The target is a response regulator transcription factor from Actinomycetota.

Target sequence: MLAELEALVPVAADRRHASRRPDEALTPHEQEVLALVAEGRSNREIADRLYISAKTVSVHVSNILSKLAAGGRTEAVAIARRRGLLKD

Starting nanobody, numbered sequentially rather than by an antibody scheme: QVQLQESGGGLVQAGGSLRLSCAVSGISASYAIMYWYRQAPGKQRELVAIIFSSGFTNYADSAKGRFTISRDNTKNTVYLQMDNLKPEDTAVYYCNALRFGKDYWGQGTQVTVSS

Computed backbone of the complex, before any changes:
Amino acid sequence: MLAELEALVPVAADRRHASRRPDEALTPHEQEVLALVAEGRSNREIADRLYISAKTVSVHVSNILSKLAAGGRTEAVAIARRRGLLKD
Amino acid sequence: QVQLQESGGGLVQAGGSLRLSCAVSGISASYAIMYWYRQAPGKQRELVAIIFSSGFTNYADSAKGRFTISRDNTKNTVYLQMDNLKPEDTAVYYCNALRFGKDYWGQGTQVTVSS
């Protein structure tokens, strides 16, 4: 069975301020996670599809929220749609 | 339109090697998550290998240490190097891309390993 490790560096959710750079571009991986979030998928469903751990998905979601300066998943999707970051 | 075209399959004796190629058009393979799957007769399709957009790779237990997935961004092509092949590796091998939540599949290439 494949190891479900994508994030090799712990990405701390310790950023207490607004994102380091609210306009920082999403990585290709974050773009895929965001697309699945926008489809209403849970972190577990995303993890299953991408063959990574749910913890890794959580880290990606947290980074997306930080980069978009969003308070939660719903707001992140709304911001992404307004900015044209979702291709469908 | 996105197209994935596998090549490089064939007949090989046990212990031998093959290199599969997946030519990608319509999207950049470096921005997608790229997979190799295989399906033997009468079995469910199973994952073989992953290369993530970051370049990290992962492998099914059956493939570890024998198979290597790689990507050549200048040719927009993904490879599966298969070494020390065994009869149980006989299957149709499929290339799969995930981009923006959408799956794209190639038509597959047959690998047959004789004992």
């Amino acid at each position: 069975m494949l190891a479900e490790l994508e994030a090799l560096v712990p990405v701390a959710a310790d950023r207490r301020h607004a994102s380091r750079r609210p306009d920082e571009a999403l990585t290709p991986h974050e773009q895929e996670v965001l697309a699945l979030v926008a489809e209403g998928r849970s972190n577990r469903e995303i993890a299953d599809r991408l063959y990574i751990s749910a913890k890794t998905v959580s880290v990606h979601v947290s980074n997306i929220l930080s980069k978009l300066a969003a308070g939660g998943r719903t707001e992140a999707v709304a911001i992404a749609r307004r900015r044209g970051l979702l291709k469908d | 339109q996105v197209q994935l075209q596998e090549s490089g399959g064939g007949l090989v004796q046990a212990g031998g090697s093959l290199r599969l190629s997946c030519a990608v058009s319509g999207i950049s393979a470096s921005y997608a998550i790229m997979y190799w799957y295989r399906q033997a007769p009468g079995k469910q399709r199973e994952l073989v290998a992953i290369i993530f957009s970051s370049g990290f790779t992962n492998y099914a237990d059956s493939a570890k240490g024998r198979f290597t997935i790689s990507r050549d961004n200048t040719k927009n092509t993904v490879y599966l190097q298969m070494d020390n092949l065994k009869p149980e590796d006989t299957a149709v091998y499929y290339c799969n891309a995930l981009r923006f939540g959408k799956d794209y599949w190639g038509q597959g290439t047959q690998v047959t390993v004789s004992s």

All structures and outcomes described here are computed, not measured.

The first mutant puts aspartate in place of Asn58 and histidine in place of Tyr59 in the binder's CDR2, and aspartate in place of Asn96 in CDR3. Asn58 grazes target Tyr51, Asn96 grazes target Arg49, and Tyr59 has no lasting contact. The combination is predicted to be strongly deleterious, with no reliable bound arrangement. Such faint contacts do not explain the loss, and the starting nanobody remains the template.

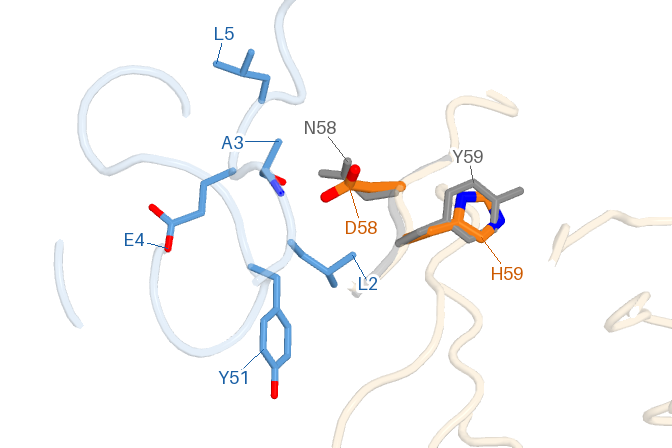
Aspartate in place of Asn58 and histidine in place of Tyr59 are overlaid on the template's pose near target Glu4 and Tyr51, with old side chains gray, new ones orange and target residues blue. Dashes in these pictures mark polar contacts in a single prediction; a bond that most other predictions lack is treated as absent in the text.

The next mutant has aspartate in place of Tyr31, arginine in place of Ser53 and lysine in place of Phe100, one in each CDR. Tyr31 and Ser53 rest against target Pro28, and Ser53 hydrogen-bonds to the backbone of target His29. Phe100 lies against target Gln31 and Lys87 while its backbone bonds to Glu32. These mutations are predicted to be highly deleterious and are discarded. No convincing complex forms, perhaps partly because lysine trades aromatic packing for a positive charge beside target Lys87.

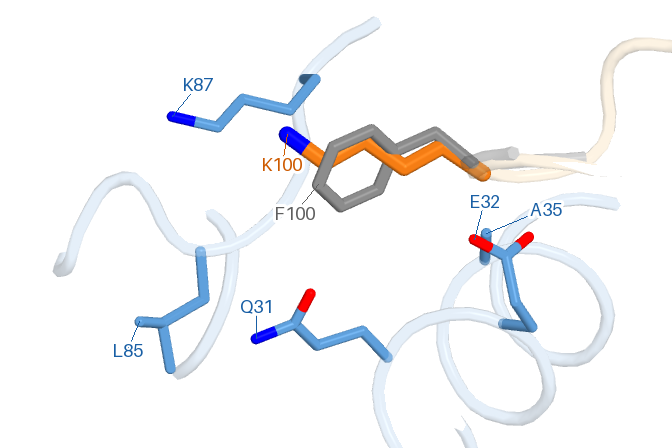
Lysine in place of Phe100 is overlaid on the template's pose beside target Gln31, Glu32 and Lys87.

Tyrosine in place of Phe56 alters a CDR2 residue with no persistent target contact. The mutation is predicted to be neutral and is not kept. Tyr56 reaches target Leu8, while binder Tyr35 gains packing and Asn96 a hydrogen bond with target Arg49, but these additions apparently count for little.

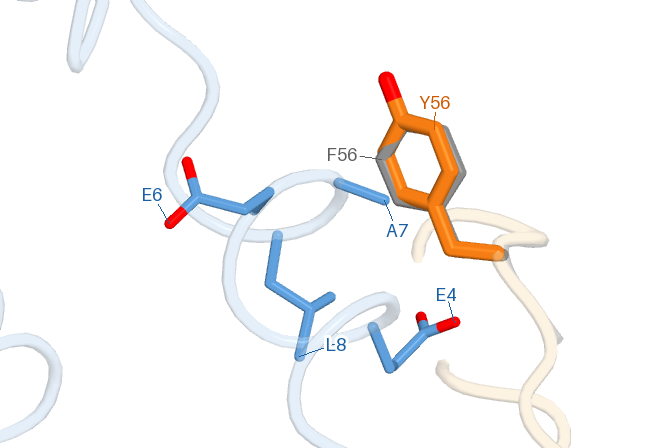
Tyrosine in place of Phe56 is shown near target Glu4, Ala7 and Leu8.

Leucine in place of Phe100 changes the CDR3 side chain that meets target Gln31, on a helix, and Lys87, in the terminal loop. This is predicted to be beneficial, and the mutant becomes the template. Leu100 keeps both contacts and the backbone bond to target Glu32, and also reaches target Leu86 and Asp88. Binder Arg99 now leans on Asp88 too, and Tyr35 and Asn96 gain the same contacts as in the previous mutant. A branched aliphatic group probably fits between helix and loop better than a flat ring.

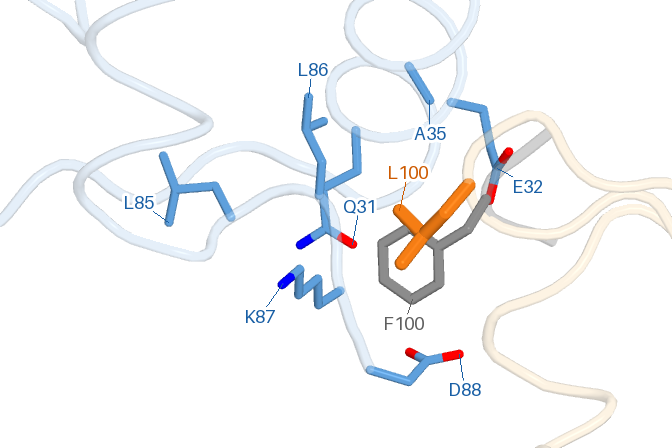
Leucine in place of Phe100 sits among target Gln31, Glu32, Leu86, Lys87 and Asp88.

Aspartate in place of Tyr35 is then combined with methionine in place of Phe52 and serine in place of Asn58. Tyr35, in CDR1, hydrogen-bonds to target Arg49 and presses against it and Tyr51. Phe52, in CDR2, contacts target Met1, His29 and Ile52, and Asn58 also meets Met1. The set is predicted to be severely deleterious, so the template stands. The binder cannot be placed with confidence, plausibly because two aromatic contact surfaces disappear together.

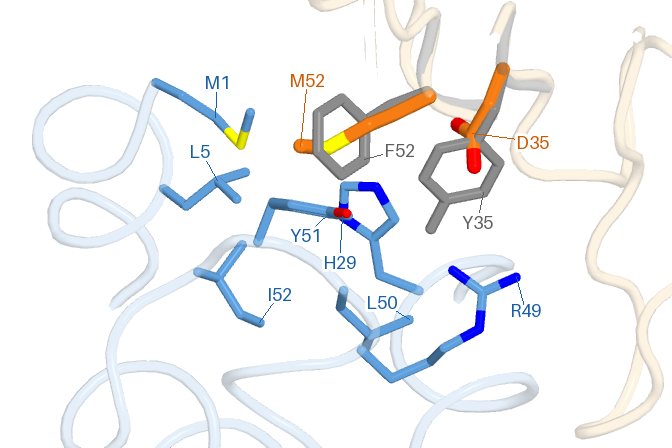
Methionine in place of Phe52 and aspartate in place of Tyr35 are overlaid on the template's pose near target His29, Arg49, Tyr51 and Ile52.

Another mutant carries serine in place of Phe52, aspartate in place of Ser54 and phenylalanine in place of Leu100. Phe52 covers target Met1, His29 and Ile52, Ser54 only brushes His29, and Leu100 spans target Gln31 and the terminal loop. Predicted to be strongly deleterious, the mutant is set aside. It has no dependable binding mode. Since the starting nanobody docks with Phe100, that reversion seems insufficient as a cause, and losing the ring at binder position 52 is a likelier one.

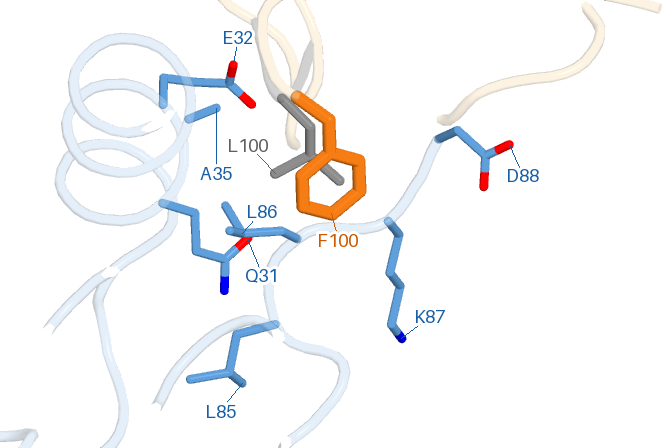
Phenylalanine in place of Leu100 is shown with target Gln31, Leu86, Lys87 and Asp88.

Phenylalanine in place of Ile33 comes with aspartate in place of both Ser54 and Gly55. Ile33, in CDR1, touches target Glu32, Ser54 skims target His29, and Gly55 has no regular partner. Together the mutations are predicted to be beneficial, and all three enter the template. Phe33 contacts target His29 and Leu50 as well as Glu32, although binder Tyr35 loses its hydrogen bonds to target Arg49. The aspartates add no contacts, which suggests, without isolating it, that the broader ring supplies the gain.

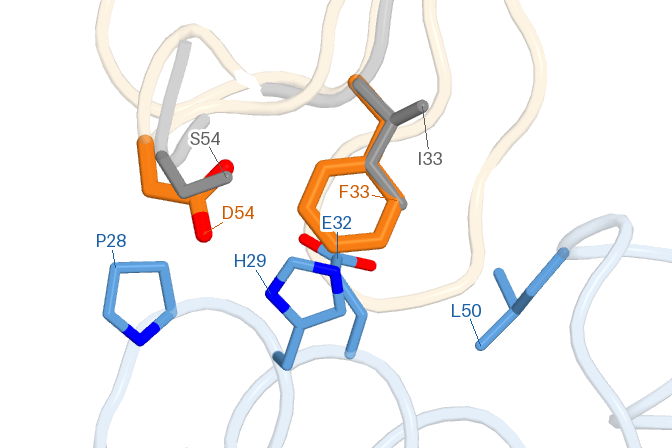
Phenylalanine in place of Ile33 and aspartate in place of Ser54 appear with target Pro28, His29, Glu32 and Leu50.

The following mutant has asparagine in place of Asp54, serine in place of Arg99 and glutamine in place of Gly101. Asp54 hardly meets target His29, whereas Arg99 hydrogen-bonds to target Gln31 and forms salt bridges with Glu32 and Asp88. The Gly101 backbone also bonds to Glu32. The effect is predicted to be highly deleterious, and the template is unchanged. No credible complex emerges, which could reflect lost charge pairing, crowding at binder position 101, or both.

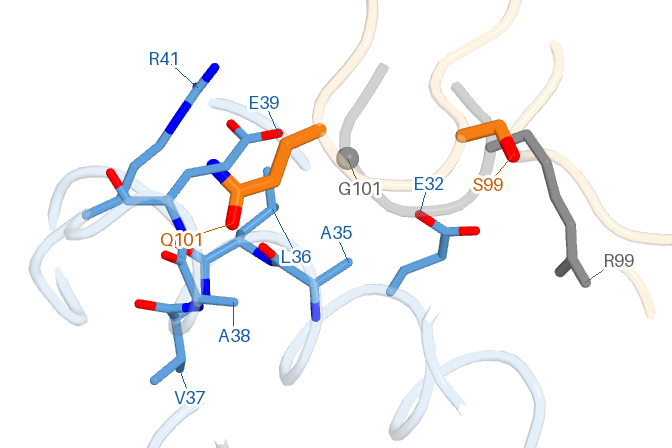
Serine in place of Arg99 and glutamine in place of Gly101 are overlaid on the template's pose by target Glu32, Ala35, Leu36 and Glu39.

Glutamine in place of Tyr35, aspartate in place of Leu98 and tyrosine in place of Asp103 all alter neighbors of target Arg49. Tyr35 and Leu98 lie against it, Asp103 forms a salt bridge with it, and Tyr35 also meets target Tyr51. This mutant is predicted to be severely deleterious and is dropped. Its placement is uncertain, probably because the arginine loses both its nonpolar surroundings and its established counter-charge.

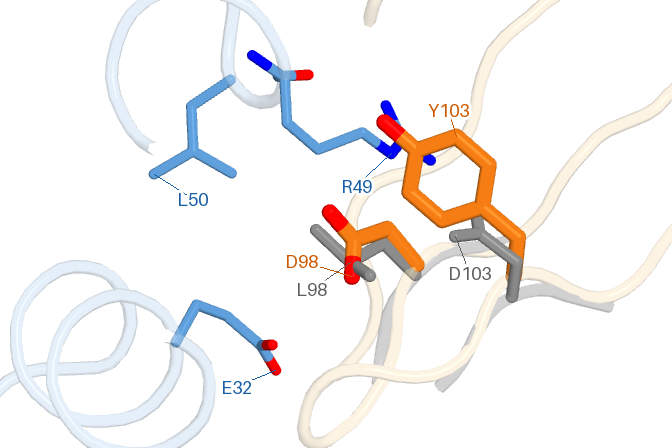
Aspartate in place of Leu98 and tyrosine in place of Asp103 are overlaid on the template's pose near target Glu32, Arg49 and Leu50.

Isoleucine in place of Gly101 adds a side chain where the binder has only a backbone hydrogen bond to target Glu32. The mutation is predicted to be strongly deleterious and is not retained. No well-defined complex results. A bulky, β-branched residue may be unable to sit so near the target helix, or may distort CDR3.

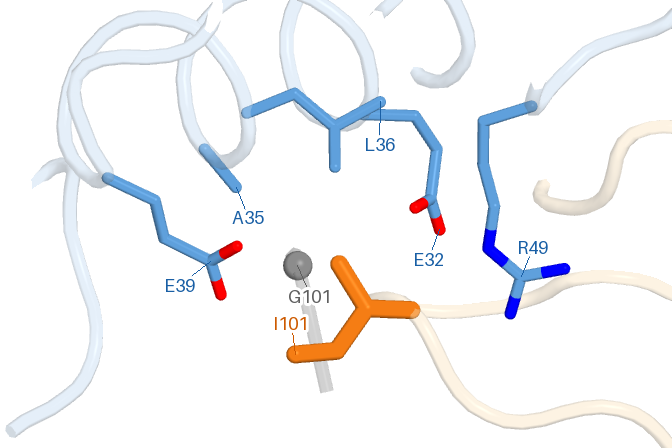
Isoleucine in place of Gly101 is shown beside target Glu32, Ala35, Leu36 and Glu39.

Three consecutive CDR3 residues change next, with leucine in place of Arg99, threonine in place of Leu100 and lysine in place of Gly101. Arg99 engages target Gln31, Glu32 and Asp88, Leu100 rests on target Lys87 and Asp88, and the backbones of Leu100 and Gly101 bond to Glu32. The trio is predicted to be highly deleterious, leaving the template as it is. The binder finds no reliable position, and both the missing salt bridges and the long side chain at 101 are plausible causes.

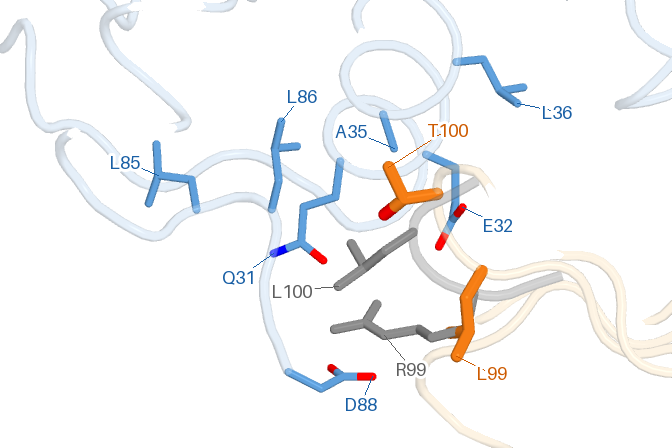
Threonine in place of Leu100 and leucine in place of Arg99 are overlaid on the template's pose near target Gln31, Glu32 and Asp88.

Methionine in place of Arg99 is tested with tryptophan in place of Leu100 and histidine in place of Asp103. In the template, Arg99 pairs with target Glu32 and Asp88, Leu100 adjoins the target's terminal loop, and Asp103 pairs with target Arg49. These changes are predicted to be severely deleterious, and none is kept. There is no trustworthy bound structure, possibly because CDR3 gives up its salt bridges while having to accommodate a large indole ring.

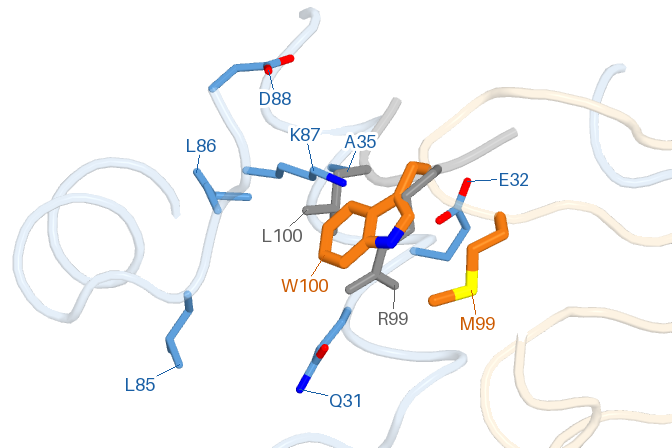
Tryptophan in place of Leu100 and methionine in place of Arg99 appear with target Gln31, Glu32, Lys87 and Asp88.

The next mutant has threonine in place of Ser28, glutamate in place of Tyr31 and alanine in place of Gly101. Ser28 has no stable contact, Tyr31 now just grazes target Glu32, and Gly101 bonds to Glu32 through its backbone. The combination is predicted to be beneficial and becomes the template.

Ala101 preserves the backbone bond and nestles against target Ala35, Leu36 and Glu39. Binder Tyr35 regains its bond to the backbone of target Arg49 but stops packing against that residue, while Leu98 gains contact with target Glu32 and Leu100 with target Gln31. Thr28 remains without a partner, Glu31 lies near the like charge of target Asp88, and Arg99 loses its salt bridge to target Glu32. A methyl group filling a small space on the helix probably outweighs these costs, although alanine is not tested alone.

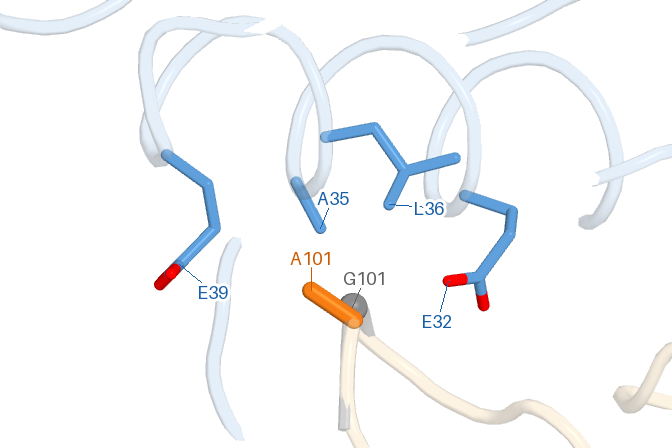
Alanine in place of Gly101 is shown beside target Glu32, Ala35, Leu36 and Glu39.

Valine in place of Phe52 is joined by asparagine in place of Asp54 and phenylalanine in place of Leu98. Phe52 contacts target His29 and Ile52, Asp54 now rests on His29, and Leu98 lies against target Glu32 and Arg49. The mutant is predicted to be strongly deleterious and is not adopted. It does not dock convincingly. Valine may leave a gap while phenylalanine overfills its site, even though both positions stay hydrophobic.

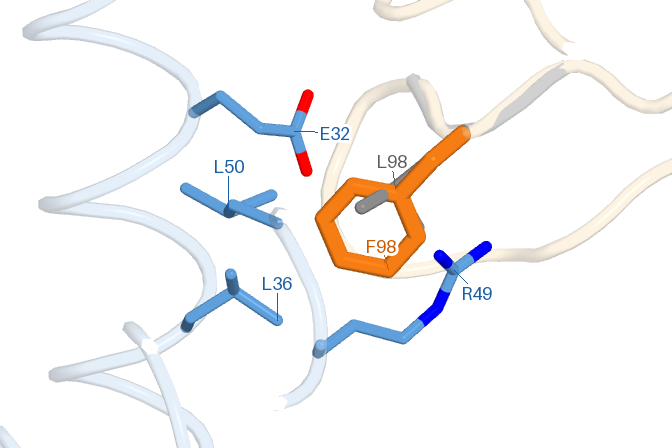
Phenylalanine in place of Leu98 is overlaid on the template's pose among target Glu32, Leu36, Arg49 and Leu50.

Arginine in place of Ala101 replaces the methyl group that faces target Ala35, Leu36 and Glu39. This is predicted to be highly deleterious, so alanine stays. No reliable complex is found, despite the nearby target glutamates. As with isoleucine, the likely obstacle is a lack of room, which complementary charge cannot overcome.

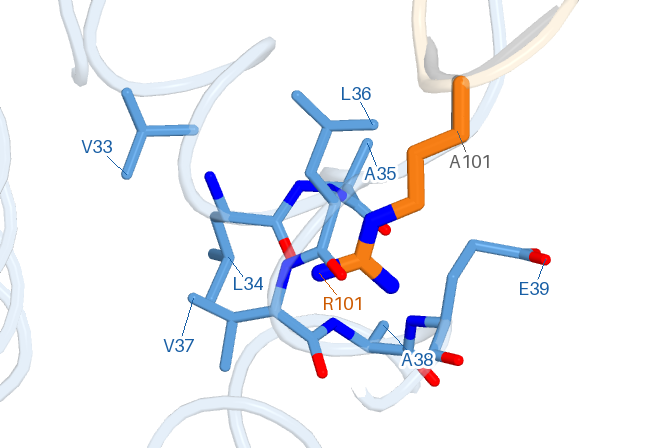
Arginine in place of Ala101 is overlaid on the template's pose by target Ala35, Leu36 and Glu39.

Arginine in place of Leu98 changes the side chain lying between target Glu32 and Arg49. The mutation is predicted to be severely deleterious, and the template keeps leucine. The bound arrangement is unresolved. Although arginine could in principle pair with Glu32, it probably sacrifices compact nonpolar packing and brings positive charge too near target Arg49.

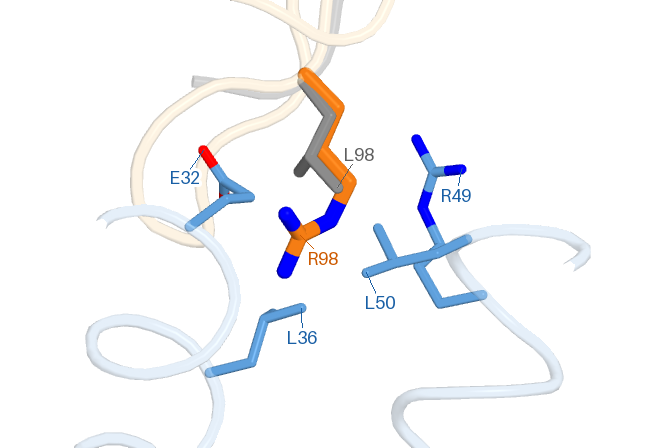
Arginine in place of Leu98 is overlaid on the template's pose among target Glu32, Leu36, Arg49 and Leu50.

Another mutant combines isoleucine in place of Phe33, serine in place of Phe52 and phenylalanine in place of Leu100. Phe33 touches target His29, Glu32 and Leu50; Phe52 touches target His29 and Ile52; and Leu100 touches target Gln31, Ala35, Lys87 and Asp88. The set is predicted to be strongly deleterious and is discarded.

A complex is still modelled, but Ile33 misses target His29 and Ser52 only brushes it. Phe100 retains just target Lys87 and the backbone bond to Glu32, and binder Arg99 loses its salt bridge to target Asp88. Binder Tyr35 gains contacts with target Arg49, Ser53 bonds to the His29 backbone, and Glu31 is no longer close to Asp88, yet these changes apparently cannot offset the thinner packing.

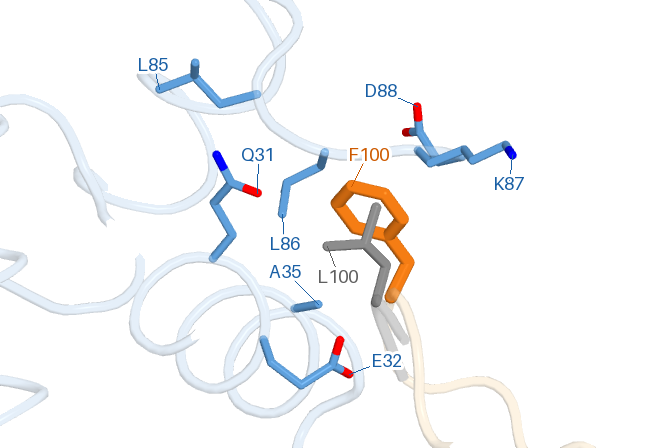
Phenylalanine in place of Leu100 is shown with target Gln31, Glu32, Ala35, Lys87 and Asp88.

The best design overall is therefore the template carrying Thr28, Glu31, Phe33, Asp54, Asp55, Leu100 and Ala101. Relative to the starting nanobody, these mutations together are predicted to be strongly beneficial, and the interface is modelled with confidence.

Final sequence: QVQLQESGGGLVQAGGSLRLSCAVSGITASEAFMYWYRQAPGKQRELVAIIFSDDFTNYADSAKGRFTISRDNTKNTVYLQMDNLKPEDTAVYYCNALRLAKDYWGQGTQVTVSS

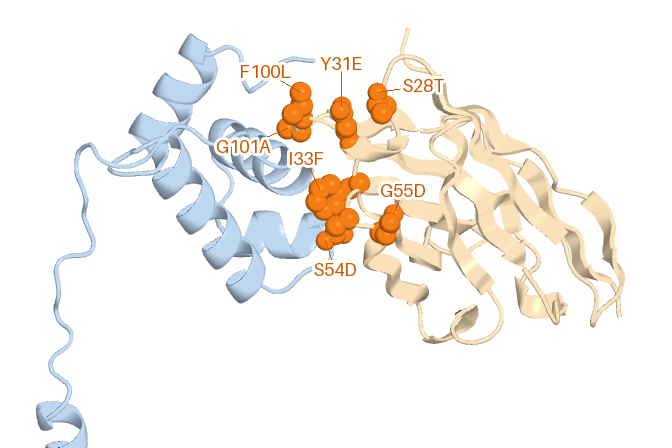
The whole final complex is shown with the target pale blue, the binder pale orange and the side chains that differ from the start as orange spheres.

Against this target, the predictions favor a CDR3 fitted closely to the helix bearing target Gln31 and Glu32, with the backbones of binder residues 100 and 101 bonded to Glu32. Leucine is preferred to phenylalanine at position 100. Position 101 calls for a very small residue, and alanine there adds packing that glycine lacks. On either side, the favored design keeps binder Leu98 against target Glu32 and Arg49, Arg99 paired with target Asp88, and Asp103 paired with target Arg49, although neither salt bridge is tested alone.

Elsewhere, the predictions favor broad aromatic and nonpolar surfaces. Binder Phe33 and Phe52 together cover target His29, Leu50 and Ile52, while binder Tyr35, Leu47 and Ile50 surround target Tyr51 and framework Tyr37 hydrogen-bonds to it. The clearest things to avoid are a large side chain at binder position 101 and arginine at 98, each predicted to be strongly deleterious by itself. Removing the ring at 35 or 52, or the charge at 99 or 103, also appears unfavorable, though that evidence comes only from combined mutations.